Designing an antibody against an Asgard CDC48 N-terminal subdomain protein

A glutamate on a short loop sits at the centre of this binding site, with antibody side chains gathered around it. It belongs to the target, a CDC48 N-terminal subdomain domain-containing protein from the Asgard group.

Target sequence: MPKEKRLRIFHDETAIAGELVIHTDLKDELEIKTKAEIVVAKRRFIFRVKTLKTIEEFKIFGNPEDLQSKGIQDNSIATIRAPIE

The binder is an antibody Fv with a heavy chain (HC) and a light chain (LC).

Starting design: VH: EVQLVQSGAEVKKPGASVKVSCKASGYTFTEYLMHWVRQAPGQGLEWIGYILPENGRTTYRRKFQGRVTMTADTSTSTVYMELSSLRSEDTAVYYCARGGRAYEGKRKIDYWGQGTLVTVSS VL: DVQVTQSPSSLSASVGDRVTITCRSSQSLSNGEGKNGLSWYLHKPGKAPQLLIYEASNRASGVPDRFSGSGSGTDFTLTISSLQPEDFATYYCQQDYSSPYTFGQGTKVEIK

All structures here are computer models, and the effects on binding are predicted from them rather than measured. Binder residues carry HC or LC and are numbered sequentially along each chain; all other residues are the target's.

At the start, the three HC binding loops and the third LC loop meet the target stretch from Asp12 to Ala15, which includes that glutamate, Glu13. The first LC loop reaches Arg8, Asp74 and Asn75. This design is the first running best.

What happens when LC Ser99, which grazes target Glu65, is swapped to Asp?

Prediction: The candidate ranks worse. It has no reliable pose, but repulsion between neighbouring carboxylates is a plausible cause.

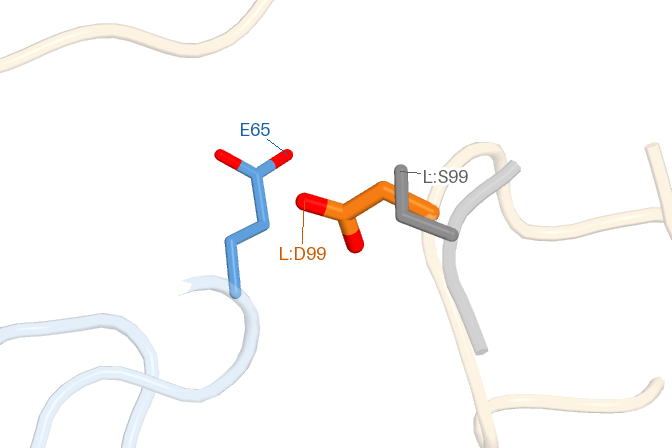
LC Ser99 to Asp near target Glu65, with the old side chain gray, the new one orange and the target blue. Here and below, any dashes link polar atoms that lie close in one sampled model; the text counts only contacts that most of the models share.

HC Ala102 rests against Thr14, while LC Glu33 touches Arg8 and hydrogen-bonds to Asn75. How does HC Ala102 to Leu fare alongside LC Glu33 to Asp?

Prediction: Computed binding goes down, and the binder's placement is uncertain. Leucine may crowd Thr14, or the shorter aspartate may fall short of its partners.

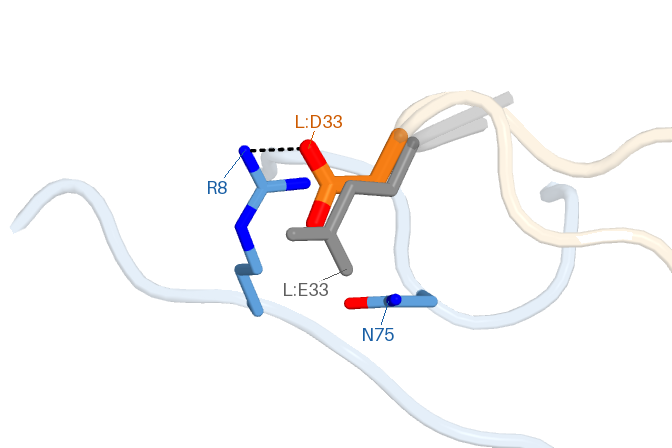
LC Glu33 to Asp, with target Arg8 and Asn75.

LC Ser30 brushes Gln73, and LC Tyr101 hydrogen-bonds to Glu13. What comes of LC Ser30 to Leu with LC Tyr101 to Arg?

Prediction: The ranking is about the same, so the starting design stays. The arginine forms a salt bridge with Glu13, while the leucine finds no lasting partner. HC gains hydrogen bonds but loses packing, and these changes may cancel.

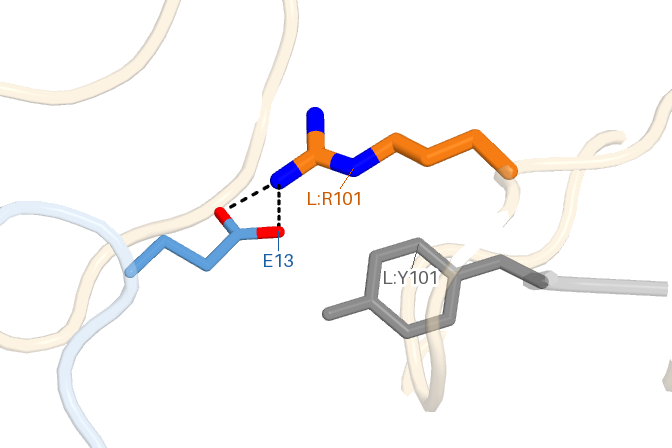
LC Tyr101 to Arg, with target Glu13.

HC Arg57, in the second HC loop, hydrogen-bonds to the backbone of Glu13, Thr14 and Ala15. What does HC Arg57 to Thr do?

Prediction: The swap is predicted to weaken binding. No dependable pose emerges; threonine is probably too short to reach that backbone.

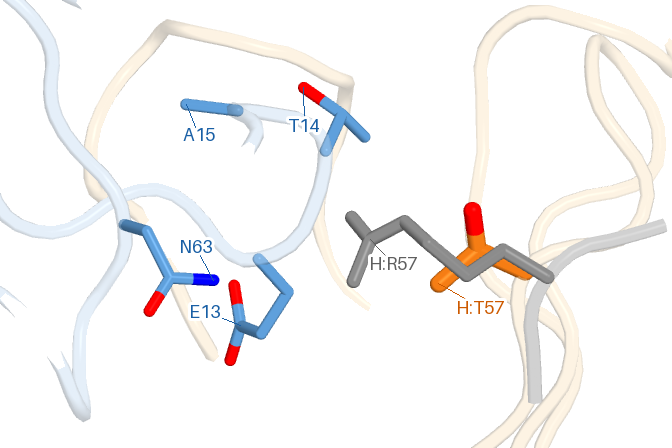
HC Arg57 to Thr, overlaid on the earlier pose, with target Glu13, Thr14, Ala15 and Asn63.

What if LC Tyr101 to Arg is made alone, again replacing the hydroxyl that bonds to Glu13?

Prediction: Predicted affinity is far higher, and this becomes the running best. The arginine makes its salt bridge with Glu13, which likely suits the carboxylate better than a neutral partner does. The backbones of HC Glu104 and HC Gly105 also gain bonds to Asp12, and HC Tyr103 gains one to Lys50. By comparison, LC Ser30 to Leu seems to mask the benefit in the earlier pair.

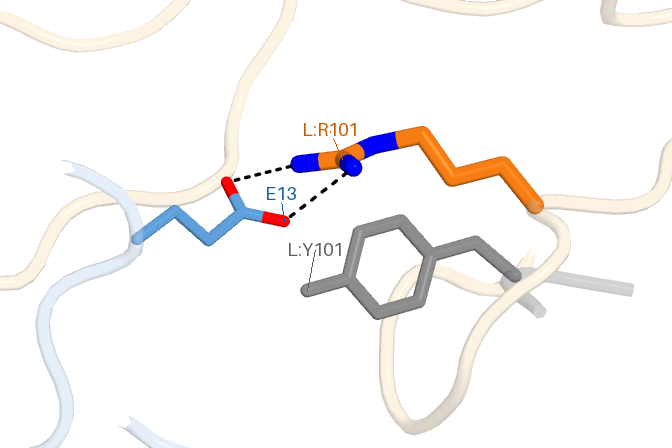
LC Tyr101 to Arg beside target Glu13.

In the third HC loop, HC Tyr103 lies across Thr14, Ala15, Val21, Leu52, Ile55 and Phe61, and HC Gly105 bonds to Asp12 through its backbone. How do HC Tyr103 to Leu and HC Gly105 to His fare together?

Prediction: The modelled interface deteriorates. Histidine reaches Phe10 and Asp74 but loses the Asp12 bond, while leucine gives up Thr14, Ala15, Lys50 and Leu52. Either loss could be responsible.

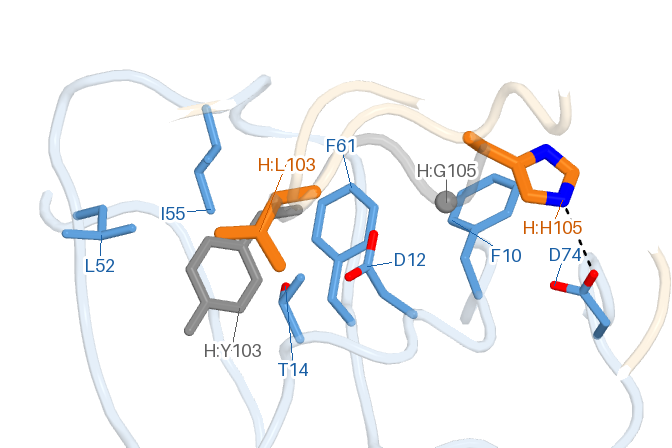
HC Tyr103 to Leu and HC Gly105 to His, with target Phe10, Asp12, Ile55, Phe61 and Asp74.

What about HC Tyr103 to Glu, replacing the ring that covers that patch and bonds to Lys50?

Prediction: Computed binding drops sharply, with no trustworthy pose. Burying a charge against Val21, Ile55 and Phe61 is probably costly, even with a lysine nearby.

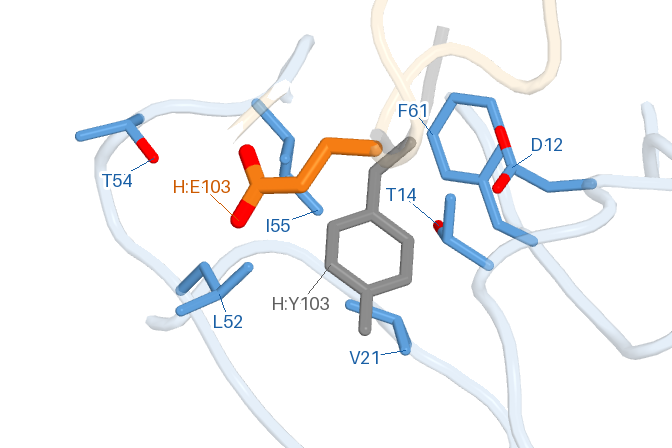
HC Tyr103 to Glu, overlaid on the earlier pose, with target Val21, Leu52, Ile55 and Phe61.

In the running best, LC Gly32 has no consistent contact, while LC Glu33 pairs with Arg8 and leans on Asn75. What follows from LC Gly32 to Ser plus LC Glu33 to Asn?

Prediction: This pair ranks worse. Serine bonds to the Asp74 backbone and asparagine still touches Asn75, but the Arg8 salt bridge is gone. That loss may contribute, though the serine could also carry a cost.

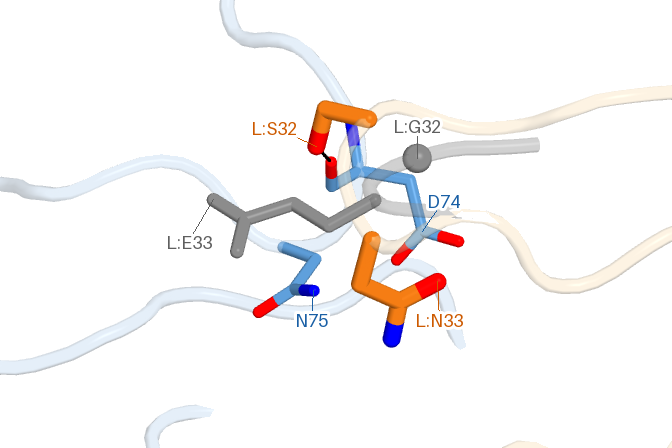
LC Gly32 to Ser and LC Glu33 to Asn, with the old binder overlaid on the new pose, near target Asp74 and Asn75.

HC Tyr50 presses against Glu13, and the HC Gly105 backbone holds Asp12. Where do HC Tyr50 to Ile and HC Gly105 to Arg lead?

Prediction: Predicted affinity is lower. Isoleucine still meets Glu13. Arginine touches Phe10 and Phe61 and pairs with Asp74, but it loses the Asp12 bond and sits near the positive Lys59. HC Arg57 and HC Ala102 lose contacts with Thr14, suggesting a disturbed hold on the central loop.

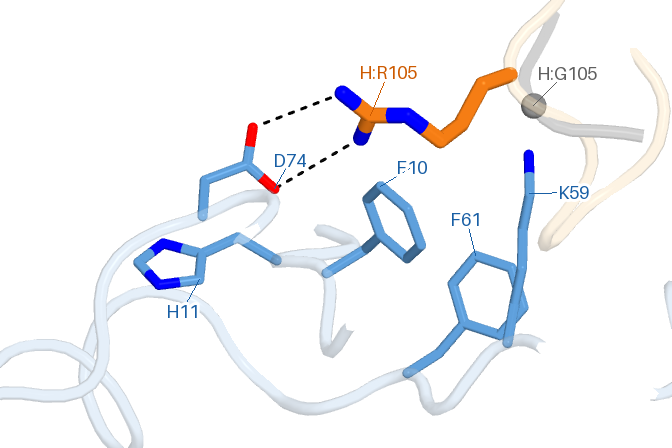
HC Gly105 to Arg, with the old binder overlaid on the new pose, near target Phe10, Lys59, Phe61 and Asp74.

How does LC Gly32 to Ser fare by itself, given that the glycine has no regular partner?

Prediction: It ranks far worse. Serine bonds to the backbone of Asp74 and Asn75, while HC Arg57 loses its bond to Thr14. Glycine may permit a loop shape that seats the binder better. The contacts do not clearly explain why the decline is milder alongside LC Asn33.

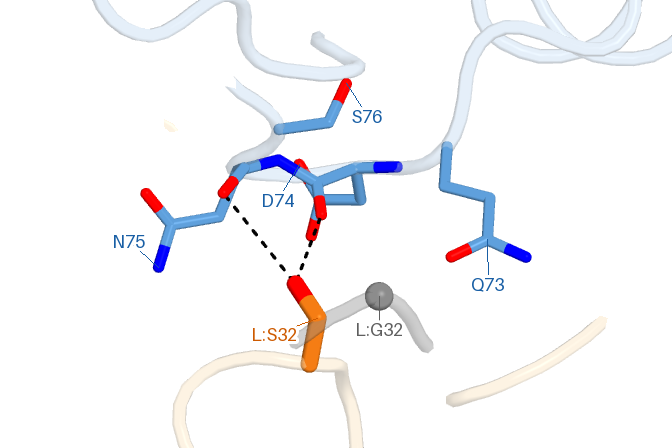
LC Gly32 to Ser, with target Gln73, Asp74, Asn75 and Ser76.

HC Arg57 bonds to the Thr14 backbone in the running best. What is the effect of HC Arg57 to Val?

Prediction: The modelled interface deteriorates badly, and the pose is unresolved. Like threonine, valine is probably too short, and its side chain cannot donate a hydrogen bond.

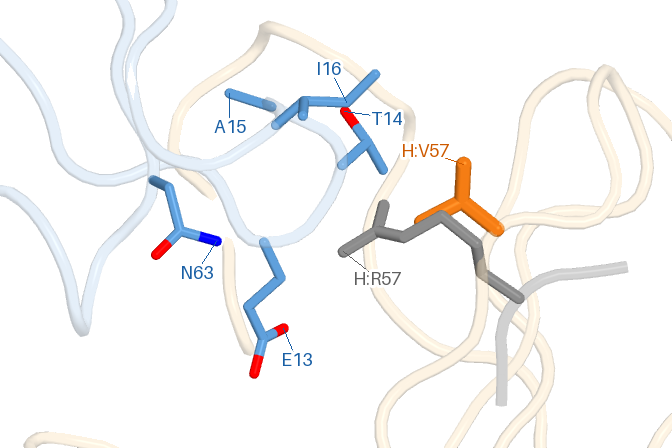
HC Arg57 to Val, with target Glu13, Thr14, Ala15, Ile16 and Asn63.

With HC Tyr50 lying against Glu13 and HC Gly105 bonded to Asp12, what comes of HC Tyr50 to Phe plus HC Gly105 to Glu?

Prediction: Computed binding goes down steeply. Phenylalanine keeps the Glu13 contact, and glutamate touches Phe10 and pairs with Lys59. However, this position loses its Asp12 bond, HC Arg57 lets go of Thr14 and HC Tyr103 of Lys50. These losses may outweigh the new salt bridge, though neither swap is isolated here.

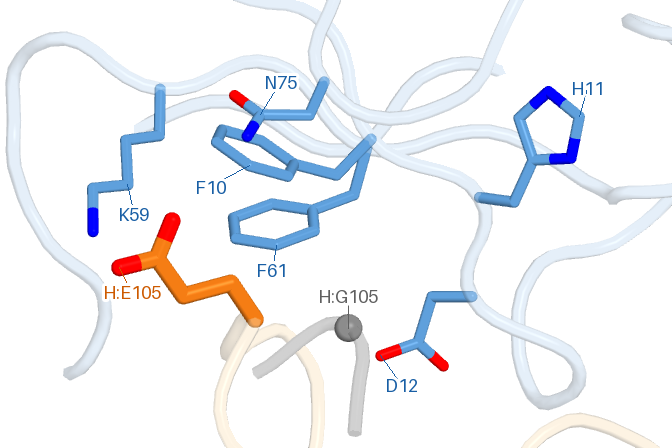
HC Gly105 to Glu, with target Phe10, Asp12, Lys59 and Phe61.

LC Arg101 forms a salt bridge with Glu13. How does the design respond to LC Arg101 to Thr?

Prediction: The swap is predicted to weaken binding greatly. The model offers no firm placement, but a short, neutral side chain presumably lacks both the reach and the charge to engage Glu13.

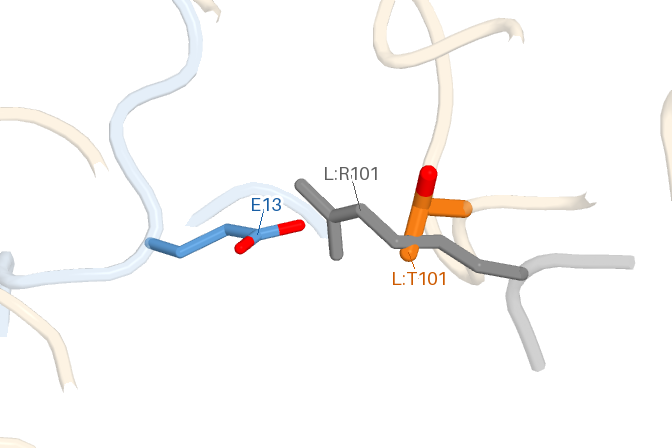
LC Arg101 to Thr, with target Glu13.

What does HC Gly105 to Asn do alone, at the position whose backbone bonds to Asp12?

Prediction: The candidate ranks worse. Asparagine only skims Phe10 and Phe61, and both it and HC Glu104 lack the earlier backbone bonds to Asp12. Histidine, arginine, glutamate and asparagine all cost this position that bond, which suggests that the loop needs glycine to fit around Asp12.

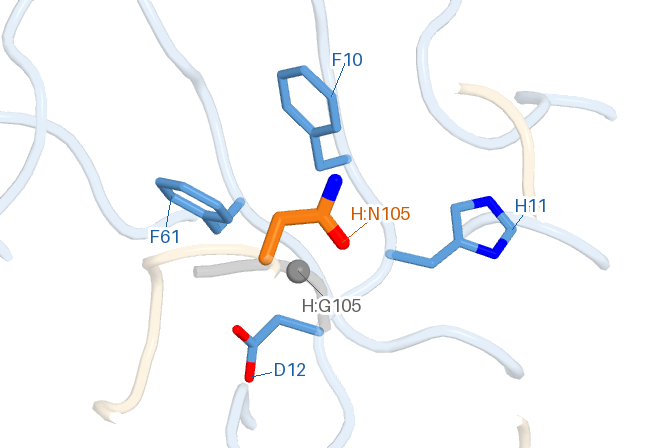
HC Gly105 to Asn, with target Phe10, His11, Asp12 and Phe61.

HC Tyr103 covers the hydrophobic patch and bonds to Lys50, and both it and HC Glu104 hold Asp12 through their backbones. How do HC Tyr103 to Met and HC Glu104 to Thr fare together?

Prediction: The modelled interface improves, and both swaps join the running best. The Asp12 bonds survive, and methionine keeps Thr14, Ala15, Val21, Ile55 and Phe61 while giving up Lys50 and Leu52. No new contact explains the gain. Flexible methionine may fit the patch more comfortably, or removing a negative charge near Asp12 may help.

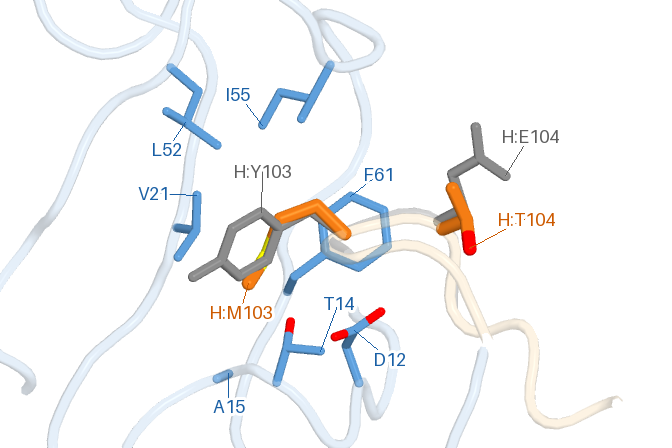
HC Tyr103 to Met and HC Glu104 to Thr, with target Asp12, Thr14, Ala15, Val21, Ile55 and Phe61.

HC Leu33, in the first HC loop, rests on Glu13 and Thr14, while HC Gly105 still bonds to Asp12. What follows from HC Leu33 to Gly with HC Gly105 to Arg?

Prediction: Predicted affinity is far lower, and no convincing pose appears. Losing leucine probably leaves a gap beside the central loop, and arginine may again upset the fit around Asp12.

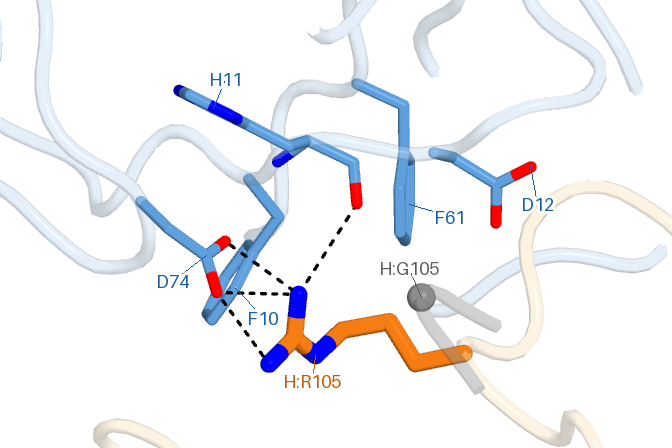
HC Gly105 to Arg, with target Phe10, Asp12, Phe61 and Asp74.

The best design overall carries LC Tyr101 to Arg, HC Tyr103 to Met and HC Glu104 to Thr. It ranks far better than the start, and its interface is modelled with confidence.

Final design: VH: EVQLVQSGAEVKKPGASVKVSCKASGYTFTEYLMHWVRQAPGQGLEWIGYILPENGRTTYRRKFQGRVTMTADTSTSTVYMELSSLRSEDTAVYYCARGGRAMTGKRKIDYWGQGTLVTVSS VL: DVQVTQSPSSLSASVGDRVTITCRSSQSLSNGEGKNGLSWYLHKPGKAPQLLIYEASNRASGVPDRFSGSGSGTDFTLTISSLQPEDFATYYCQQDYSSPRTFGQGTKVEIK

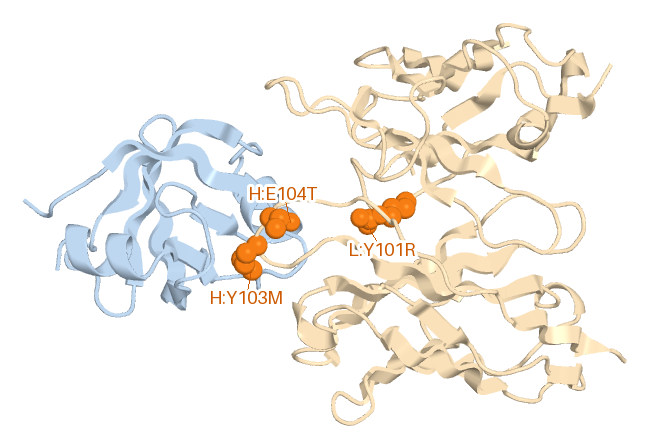
The final complex, with the target pale blue, the binder pale orange and the side chains that differ from the start as orange spheres.

The predictions favor a binder that closely surrounds the loop from Asp12 to Ala15. Two long, positive side chains matter: LC Arg101 pairs with Glu13, and HC Arg57 bonds to the loop's backbone. HC Leu33, HC Tyr50, HC Leu52, HC Ala102 and HC Arg107 supply packing around Glu13 and Thr14. HC position 103 suits a large, uncharged side chain that spans Thr14, Ala15, Val21, Ile55 and Phe61, with methionine beside HC Thr104 ranking best. The backbone from HC Met103 to HC Gly105 holds Asp12, and at the edge LC Asn31 meets Asp74 and LC Glu33 pairs with Arg8.

The predictions disfavor shortening either anchoring arginine, putting a charge on the hydrophobic patch, or placing an acid near Glu65. They also favor keeping HC Gly105 and LC Gly32, where every candidate with an added side chain ranks worse, even when it makes new contacts.